Mutating a nanobody against a PqqD family protein

The target, a PqqD family protein from Adlercreutzia: MKTRSLAPGAYLARSGQGVSLYDADGKCFAMNKMGGSILALALTGLSAEGIADALRHYFNGTPTQSRDEVAAWLDEMEASGFLNS

The starting nanobody, numbered sequentially along the chain: EVQLVESGGGLVQPGGSLRLSCAASGFTFSSYSMSWVRQAPGKGLEWIGVIYRRGKAFYNPSLKSLVTISRDNSKNTLYLQMNSLRAEDTATYYCAREQPLNVFGGLSALDIWGQGTTVTVSS

Predicted complex (target, then binder):
């Protein structure tokens, strides 16, 4: 289990067919379906390995991100100030 | 205007190496994830890899031993180093931009593409 939260004042919202992140200043950042799925799973406390496993089940029949790819993307989100852990 | 321009393509012998460059302009390069994609003659697009803003790169597993992606954010330039090239690596190579919050999961998320540079691996 890994505890993660969005940066203060940020939130996720559905926007048409995808998910958007709104920061504390109200700026909107669109993300693809895979990115939205990884972020949502991360907020439930799953590890990068648990997220990778869940993605294989949700996206059955298509290639999905490995544990290492999930971890690296989450690290980018943290380093960019969108995610706290 | 947003623009990506690839360069460095050409003829190379089997076993050789080549470094491609992609010059970016019209946007804040350091804020975006970037990908390399290739298309062999008569084939579909093949994703090579992605590099995130701070330099971490991930690759198509079938190409991982062949390629290295790097970026120099101070020069607004993306690079593709290719080694041990074979005839099957003959293709047009494209750089492309993706929104920073996307996880690369498909080519359709790449919003800006360069014109491509052609690499021919031949004796």
């Amino acid at each position: 289990m890994k505890t993660r939260s969005l940066a203060p004042g940020a939130y996720l919202a559905r926007s048409g067919q995808g998910v958007s992140l709104y920061d504390a200043d109200g700026k909107c950042f669109a993300m693809n379906k895979m990115g939205g799925s990884i972020l949502a799973l991360a907020l439930t406390g799953l590890s990068a390995e648990g997220i990778a496993d869940a993605l294989r089940h949700y996206f059955n029949g298509t290639p999905t991100q490995s544990r290492d790819e999930v971890a690296a993307w989450l690290d980018e989100m943290e380093a960019s100030g969108f995610l706290n852990s | 205007e947003v623009q990506l321009v690839e360069s460095g393509g050409g003829l190379v012998q089997p076993g050789g190496s080549l470094r491609l460059s992609c010059a970016a302009s019209g946007f804040t390069f350091s804020s975006y994830s970037m990908s390399w994609v290739r298309q062999a003659p008569g084939k579909g697009l093949e994703w090579i890899g992605v590099i995130y803003r701070r330099g971490k790169a991930f690759y198509n597993p079938s190409l991982k031993s062949l390629v290295t992606i790097s970026r120099d954010n101070s020069k607004n330039t993306l690079y593709l180093q290719m080694n041990s090239l074979r005839a099957e690596d003959t293709a047009t190579y494209y750089c492309a931009r993706e929104q920073p919050l996307n996880v690369f999961g498909g080519l359709s998320a790449l919003d800006i593409w360069g014109q491509g540079t052609t690499v021919t691996v031949s004796s």

All structures and effects on binding here are a prediction model's best guesses, not measurements.

1. Binder F58, in CDR2, rests against target D68, E69 and A72. Would the nanobody bind better or worse after F58Y? Worse, the model predicts, so the starting design remains the baseline. No reliable pose emerges, but the added hydroxyl may be hard to accommodate against this helix.

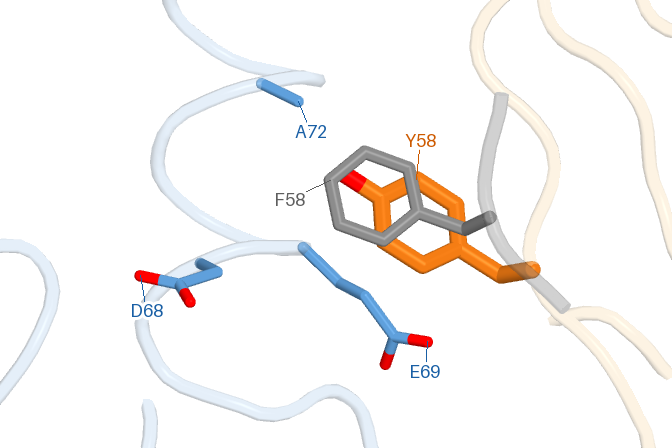
F58Y is shown with the old side chain in gray, the new one in orange, and target D68, E69 and A72 in blue. Each close-up shows one of several predicted models, with close polar atoms joined by dashes; the discussion ignores those that don't recur across predictions.

2. What does F58R/L101W do, changing that same phenylalanine along with the CDR3 leucine that touches target F29, M31, M77 and F82? It is predicted to loosen the interaction. The variant cannot be placed with confidence. Tryptophan may be too bulky for the hydrophobic patch, or arginine a poor substitute for the ring.

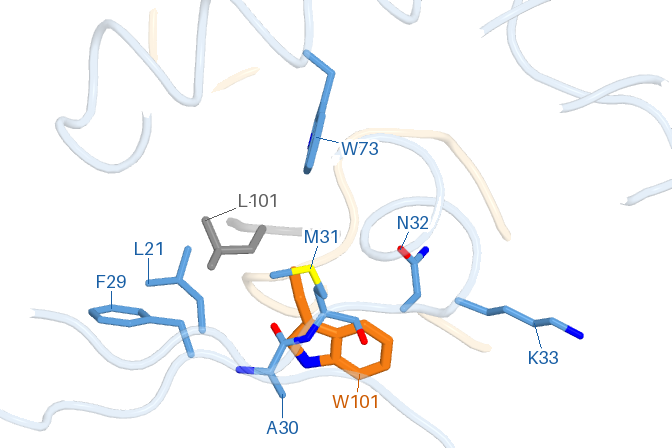
L101W, laid onto the baseline's pose, is shown with target L21, F29, A30, M31, N32, K33 and W73.

3. Binder V103 sits among target M34, G35, I38, Q65 and W73, and its backbone hydrogen-bonds to target N32. Would V103N be an upgrade? No, a predicted downgrade. The pose is uncertain, though a polar amide probably fits these largely nonpolar surroundings less well than valine.

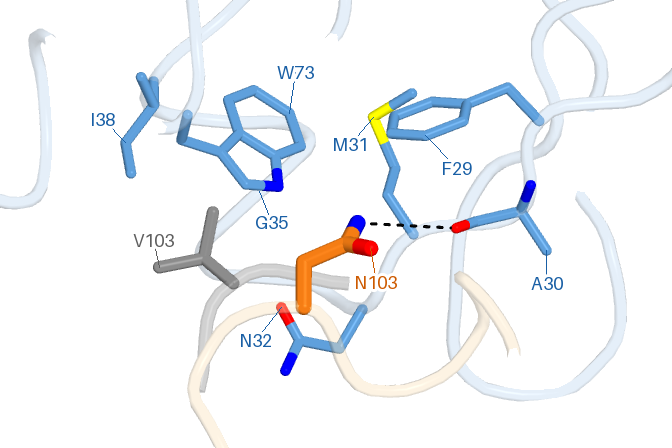
V103N is shown among target F29, A30, M31, N32, G35, I38 and W73.

4. Binder R53 hydrogen-bonds to target S80, and the backbone of binder F104 to target Q65. Is binding impaired by R53T/F104P? Not at all; predicted binding is enhanced, and this becomes the baseline. T53 lies against target E76, hydrogen-bonding to it through both side chain and backbone, while P104 only grazes target Q65 and W73. Binder S33 also gains a hydrogen bond to E76, and binder Y52 and P100 reach target A72 and F82, respectively. A short hydroxyl side chain plausibly suits the glutamate, and proline may steady CDR3, but their contributions cannot be separated.

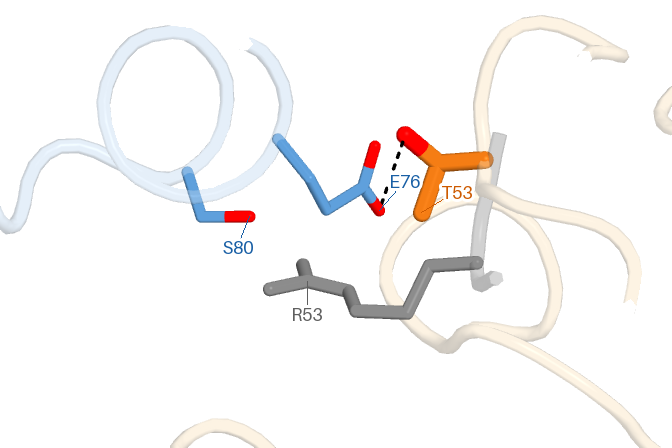
R53T is shown beside target E76 and S80.

5. Binder Y52 lies on target A72, W73 and E76, while binder V103 meets target N32, M34, Q65 and W73. Does Y52L/V103L make the nanobody bind better? No, it is expected to bind far worse. There is no dependable pose to inspect; losing the broad ring and crowding the valine's site are both possible causes.

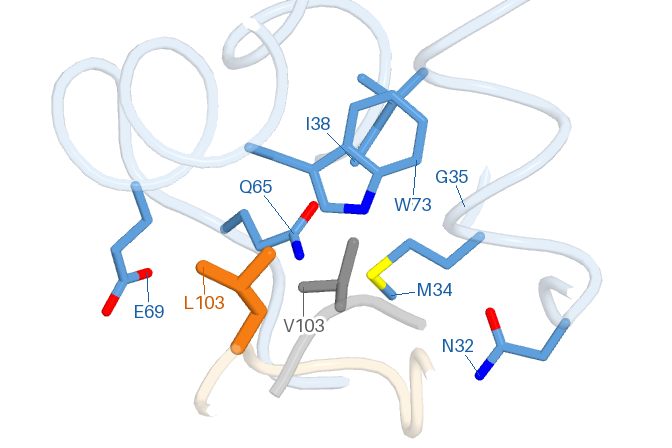
V103L is shown with target N32, M34, G35, I38, Q65, E69 and W73.

6. Y52F/T53N alters that tyrosine and the threonine bonded to target E76. Does it retain, exceed or fall short of the baseline's binding? It falls far short in the prediction, with no trustworthy pose. Both mutations remove a hydroxyl near E76, which may upset the polar contacts there.

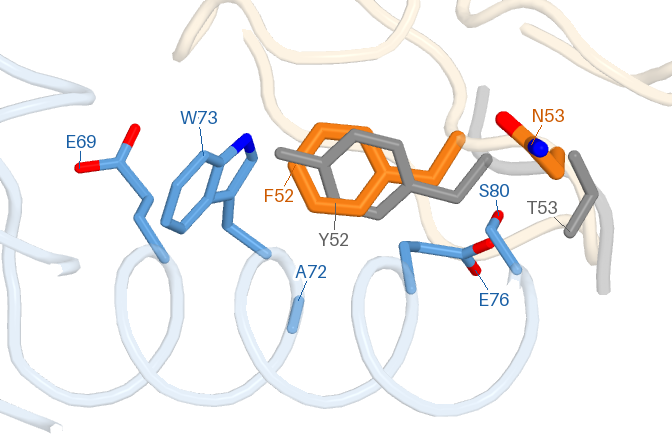
Y52F/T53N is shown with target E69, A72, W73, E76 and S80.

7. Binder L101 now touches target L21, F29, M31 and F82, while binder G106 has no consistent contact. Would binding be better or worse after L101P/G106D? Better, by prediction, and both mutations join the baseline. P101 settles against target E76, M77, S80 and F82, with a backbone hydrogen bond to W73, and D106 hydrogen-bonds to target N32. Binder Q99 gains contact with target F29 and F82, although binder S33, N102 and V103 lose hydrogen bonds. Proline may favor a better-fitting loop shape while aspartate adds a polar anchor; either could account for the gain.

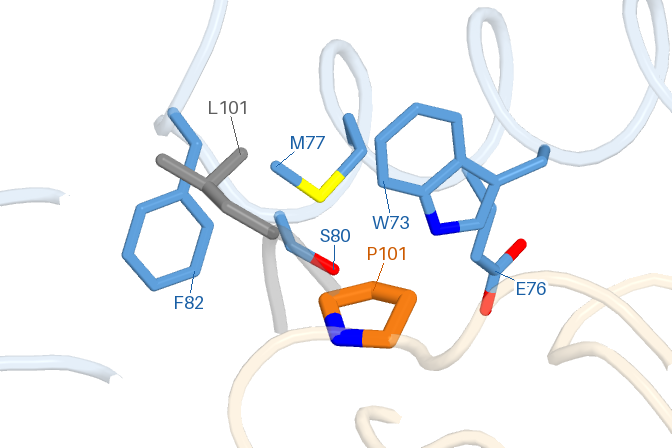
L101P is shown with target W73, E76, M77, S80 and F82, the old binder laid onto the new pose.

8. What does T53R/P101F do, replacing the threonine at target E76 and the proline beside target W73, M77 and F82? It loosens the modelled interaction. This is despite a salt bridge from R53 to E76 and contacts from F101 to target L21, F29, M31, M77 and F82. Binder Q99 loses its hold on target F29 and F82, and the backbone bond to W73 passes to binder N102. The compact residues may simply let the loops seat better.

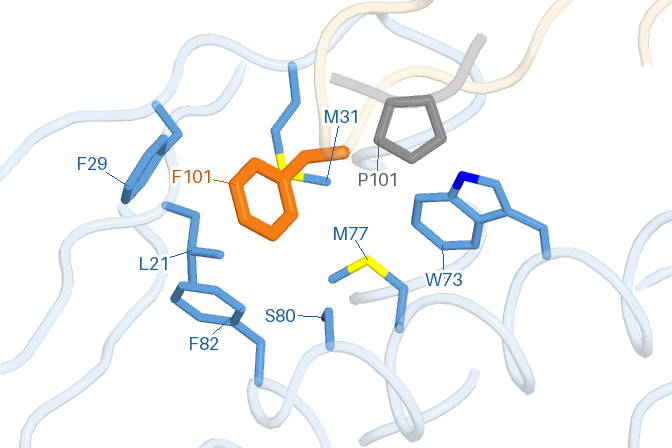
P101F is shown with target L21, F29, M31, W73, M77, S80 and F82, the old binder laid onto the new pose.

9. Binder Y52 covers target A72, W73 and E76, and binder S108 brushes target A30, M31 and N32. Would Y52W/S108N be an upgrade? No, a large predicted downgrade. W52 keeps the same partners, but N108 makes no lasting contact and binder F58 loses target D68 and E69. The larger ring may disturb how CDR2 sits on the helix, though S108N could share the blame.

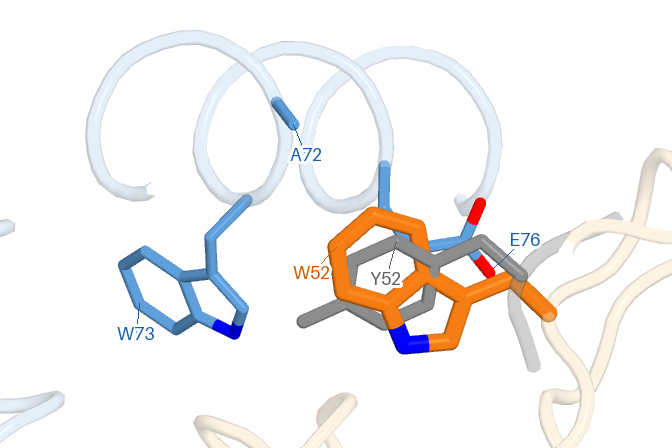
Y52W is shown against target A72, W73 and E76.

10. Is binding impaired by D106I, which replaces the aspartate hydrogen-bonded to target N32? Yes, the model has it impaired. I106 touches target N32 and M34, but its side chain cannot hydrogen-bond. As the only mutation, it suggests that a polar partner for N32 is worth more than added hydrophobic contact.

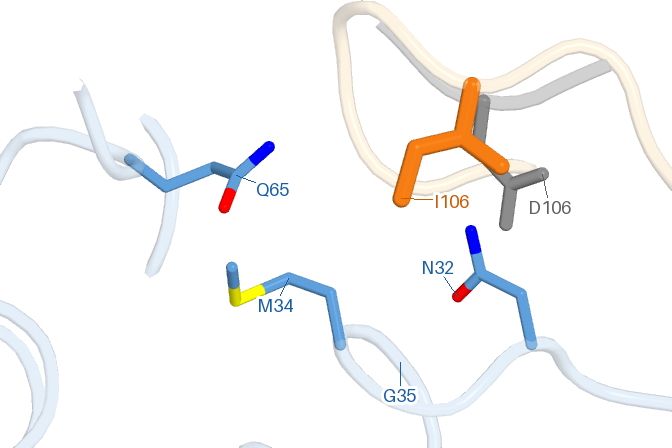
D106I is shown with target N32, M34, G35 and Q65.

11. Binder T53 holds target E76, while binder N102 only skims target W73. Does T53L/N102S improve binding? No, predicted binding drops sharply. The nanobody shifts, putting L53 on target F29 and the backbone of S102 in a hydrogen bond with target Q65, as binder R54 takes over at E76. Losing the threonine hydroxyl may release an anchor that sets the pose.

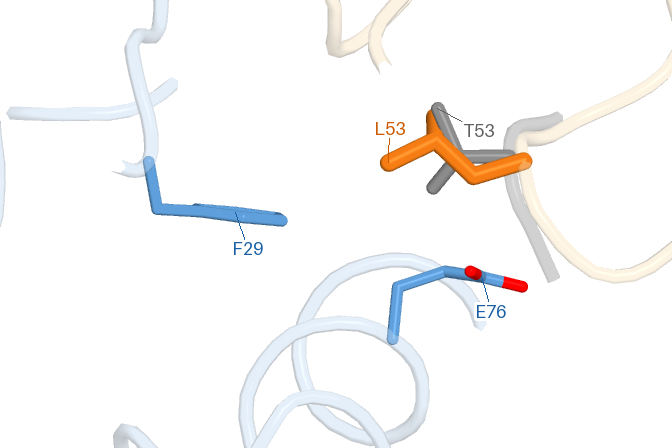
T53L is shown with target F29 and E76, the old binder laid onto the new pose.

12. Binder N102 has little contact beyond a trace with target W73, whereas binder P104 touches target E69 and bonds through its backbone to target Q65. Does N102L/P104R match, exceed or fall short of the baseline? Its computed binding falls far short. L102 adds little, while R104 forms a salt bridge with E69 and a hydrogen bond to the backbone of target T64. The Q65 bond disappears, as does that from binder D106 to target N32, so the new charge pair may come at the cost of loop geometry.

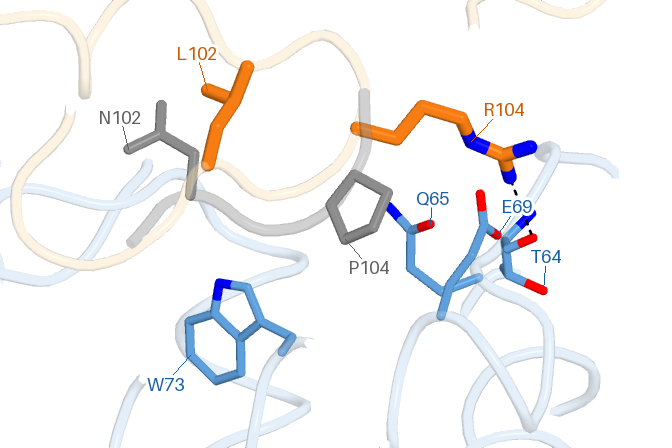
N102L/P104R is shown with target T64, Q65, E69 and W73.

13. Binder Q99 leans on target F29 and F82, and binder A109 just reaches target A30. Would binding be better or worse after Q99V/A109F? Much worse, according to the model. V99 keeps only F29, F109 meets target A30 and M31, and binder P100 and F58 lose target M77 and D68, respectively. The new ring may nudge the binder out of place, but these modest changes do not clearly explain so large a drop.

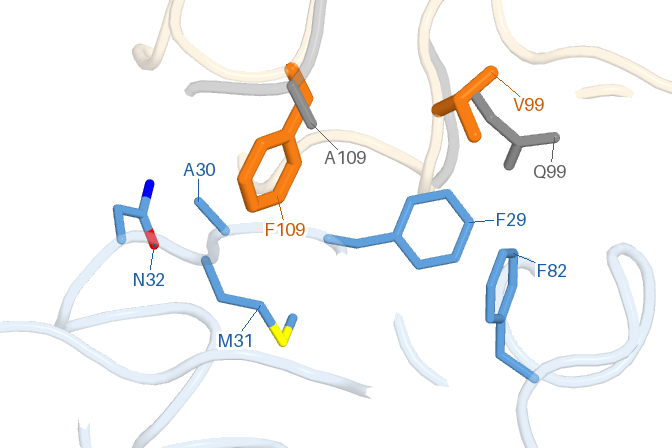
Q99V/A109F is shown with target F29, A30, M31, N32 and F82.

14. What does Y52I/D106K do, replacing the ring on target A72, W73 and E76 and the aspartate at target N32? It is predicted to loosen the interaction greatly, and no convincing pose is found. Isoleucine lacks the flat aromatic face and the lysine side chain cannot accept a hydrogen bond as aspartate does, so both sites may suffer.

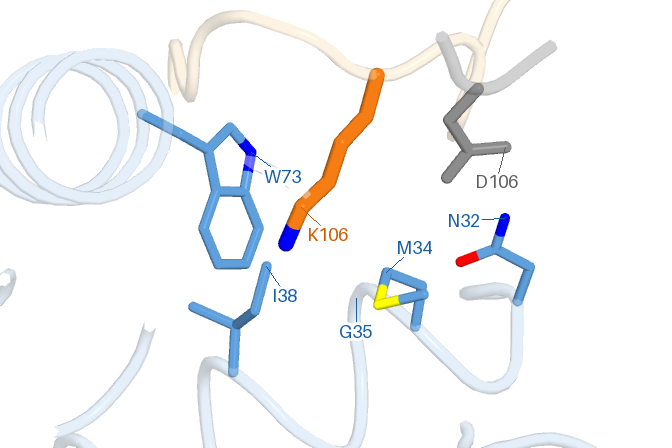
D106K, laid onto the baseline's pose, is shown with target N32, M34, G35, I38 and W73.

15. Binder Q99 and P100 both contact target F29 and F82, and P100 also reaches target M77. Would Q99L/P100Y be an upgrade? No, a steep downgrade in predicted binding. Y100 keeps both phenylalanines and hydrogen-bonds to the backbone of target A30, but it loses M77, and L99 has no stable contact. Tyrosine may be too large for this spot, or the glutamine may be missed.

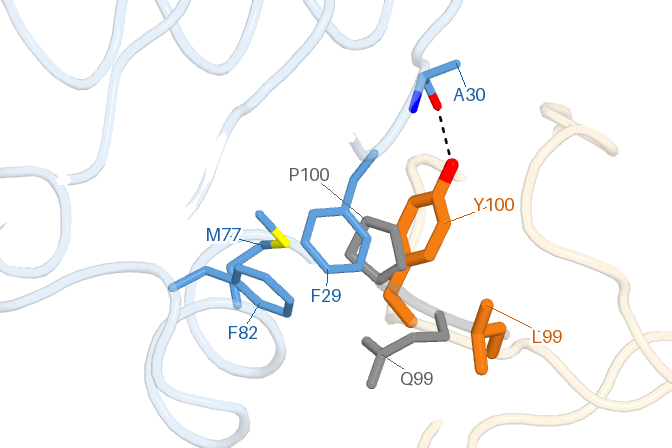
Q99L/P100Y is shown with target F29, A30, M77 and F82.

16. Is binding impaired by P100V alone, at the proline touching target F29, M77 and F82? Not at all; it is predicted to be enhanced, and the mutation is kept. V100 has the same partners, and binder S108 closes onto target A30. Binder Q99 loses target F82, binder S33 loses target E76, and binder D106 now bonds to the backbone of target N32. Valine may fill the patch better or relax the loop, though the contacts do not settle which.

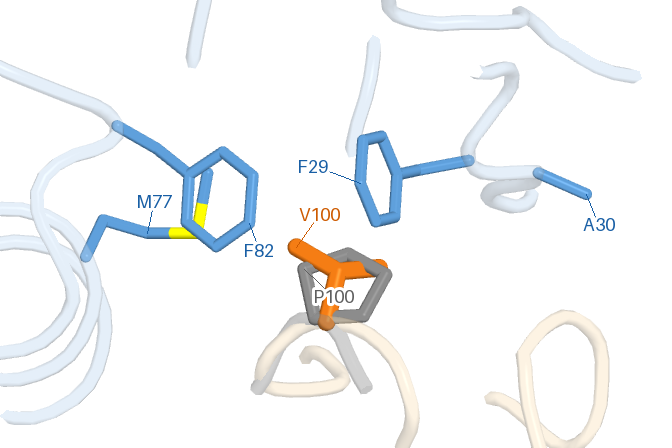
P100V is shown with target F29, A30, M77 and F82.

The best design overall carries R53T/P100V/L101P/F104P/G106D, has a confidently modelled interface, and is predicted to bind far better than the start: EVQLVESGGGLVQPGGSLRLSCAASGFTFSSYSMSWVRQAPGKGLEWIGVIYTRGKAFYNPSLKSLVTISRDNSKNTLYLQMNSLRAEDTATYYCAREQVPNVPGDLSALDIWGQGTTVTVSS

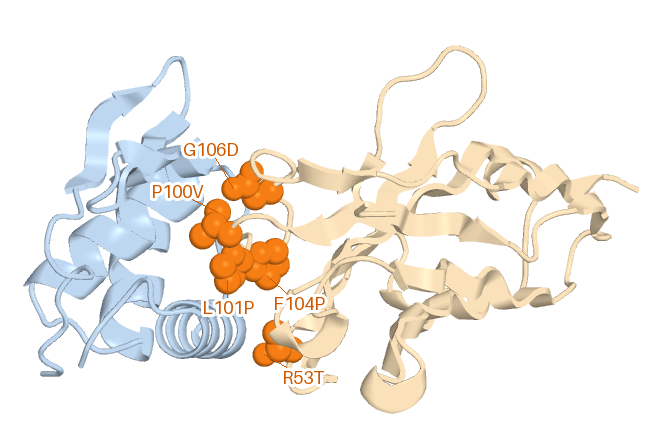
The final complex is shown with the target in pale blue, the binder in pale orange, and side chains that differ from the start as orange spheres.

What does this target want from a binder? Along the target helix bearing D68, A72 and E76, the predictions favor tyrosine at binder position 52, phenylalanine at 58, and a small hydrogen-bonding threonine at 53. Over target F29, M77 and F82, they favor the compact, nonpolar binder residues V100 and P101, with Q99 alongside. Further along CDR3, they favor V103 against target I38 and W73, P104 by target Q65 and E69, and D106 as a polar partner for target N32.

Single mutations support the choices at binder positions 58, 100, 103 and 106; the rest are inferred from pairs. The predictions disfavor a polar amide at 103, isoleucine at 106, and variants that replace Y52 or Q99 or put large rings at 100 or 101. Variants with arginine at 53 or 104 also rank lower, even when it forms a salt bridge.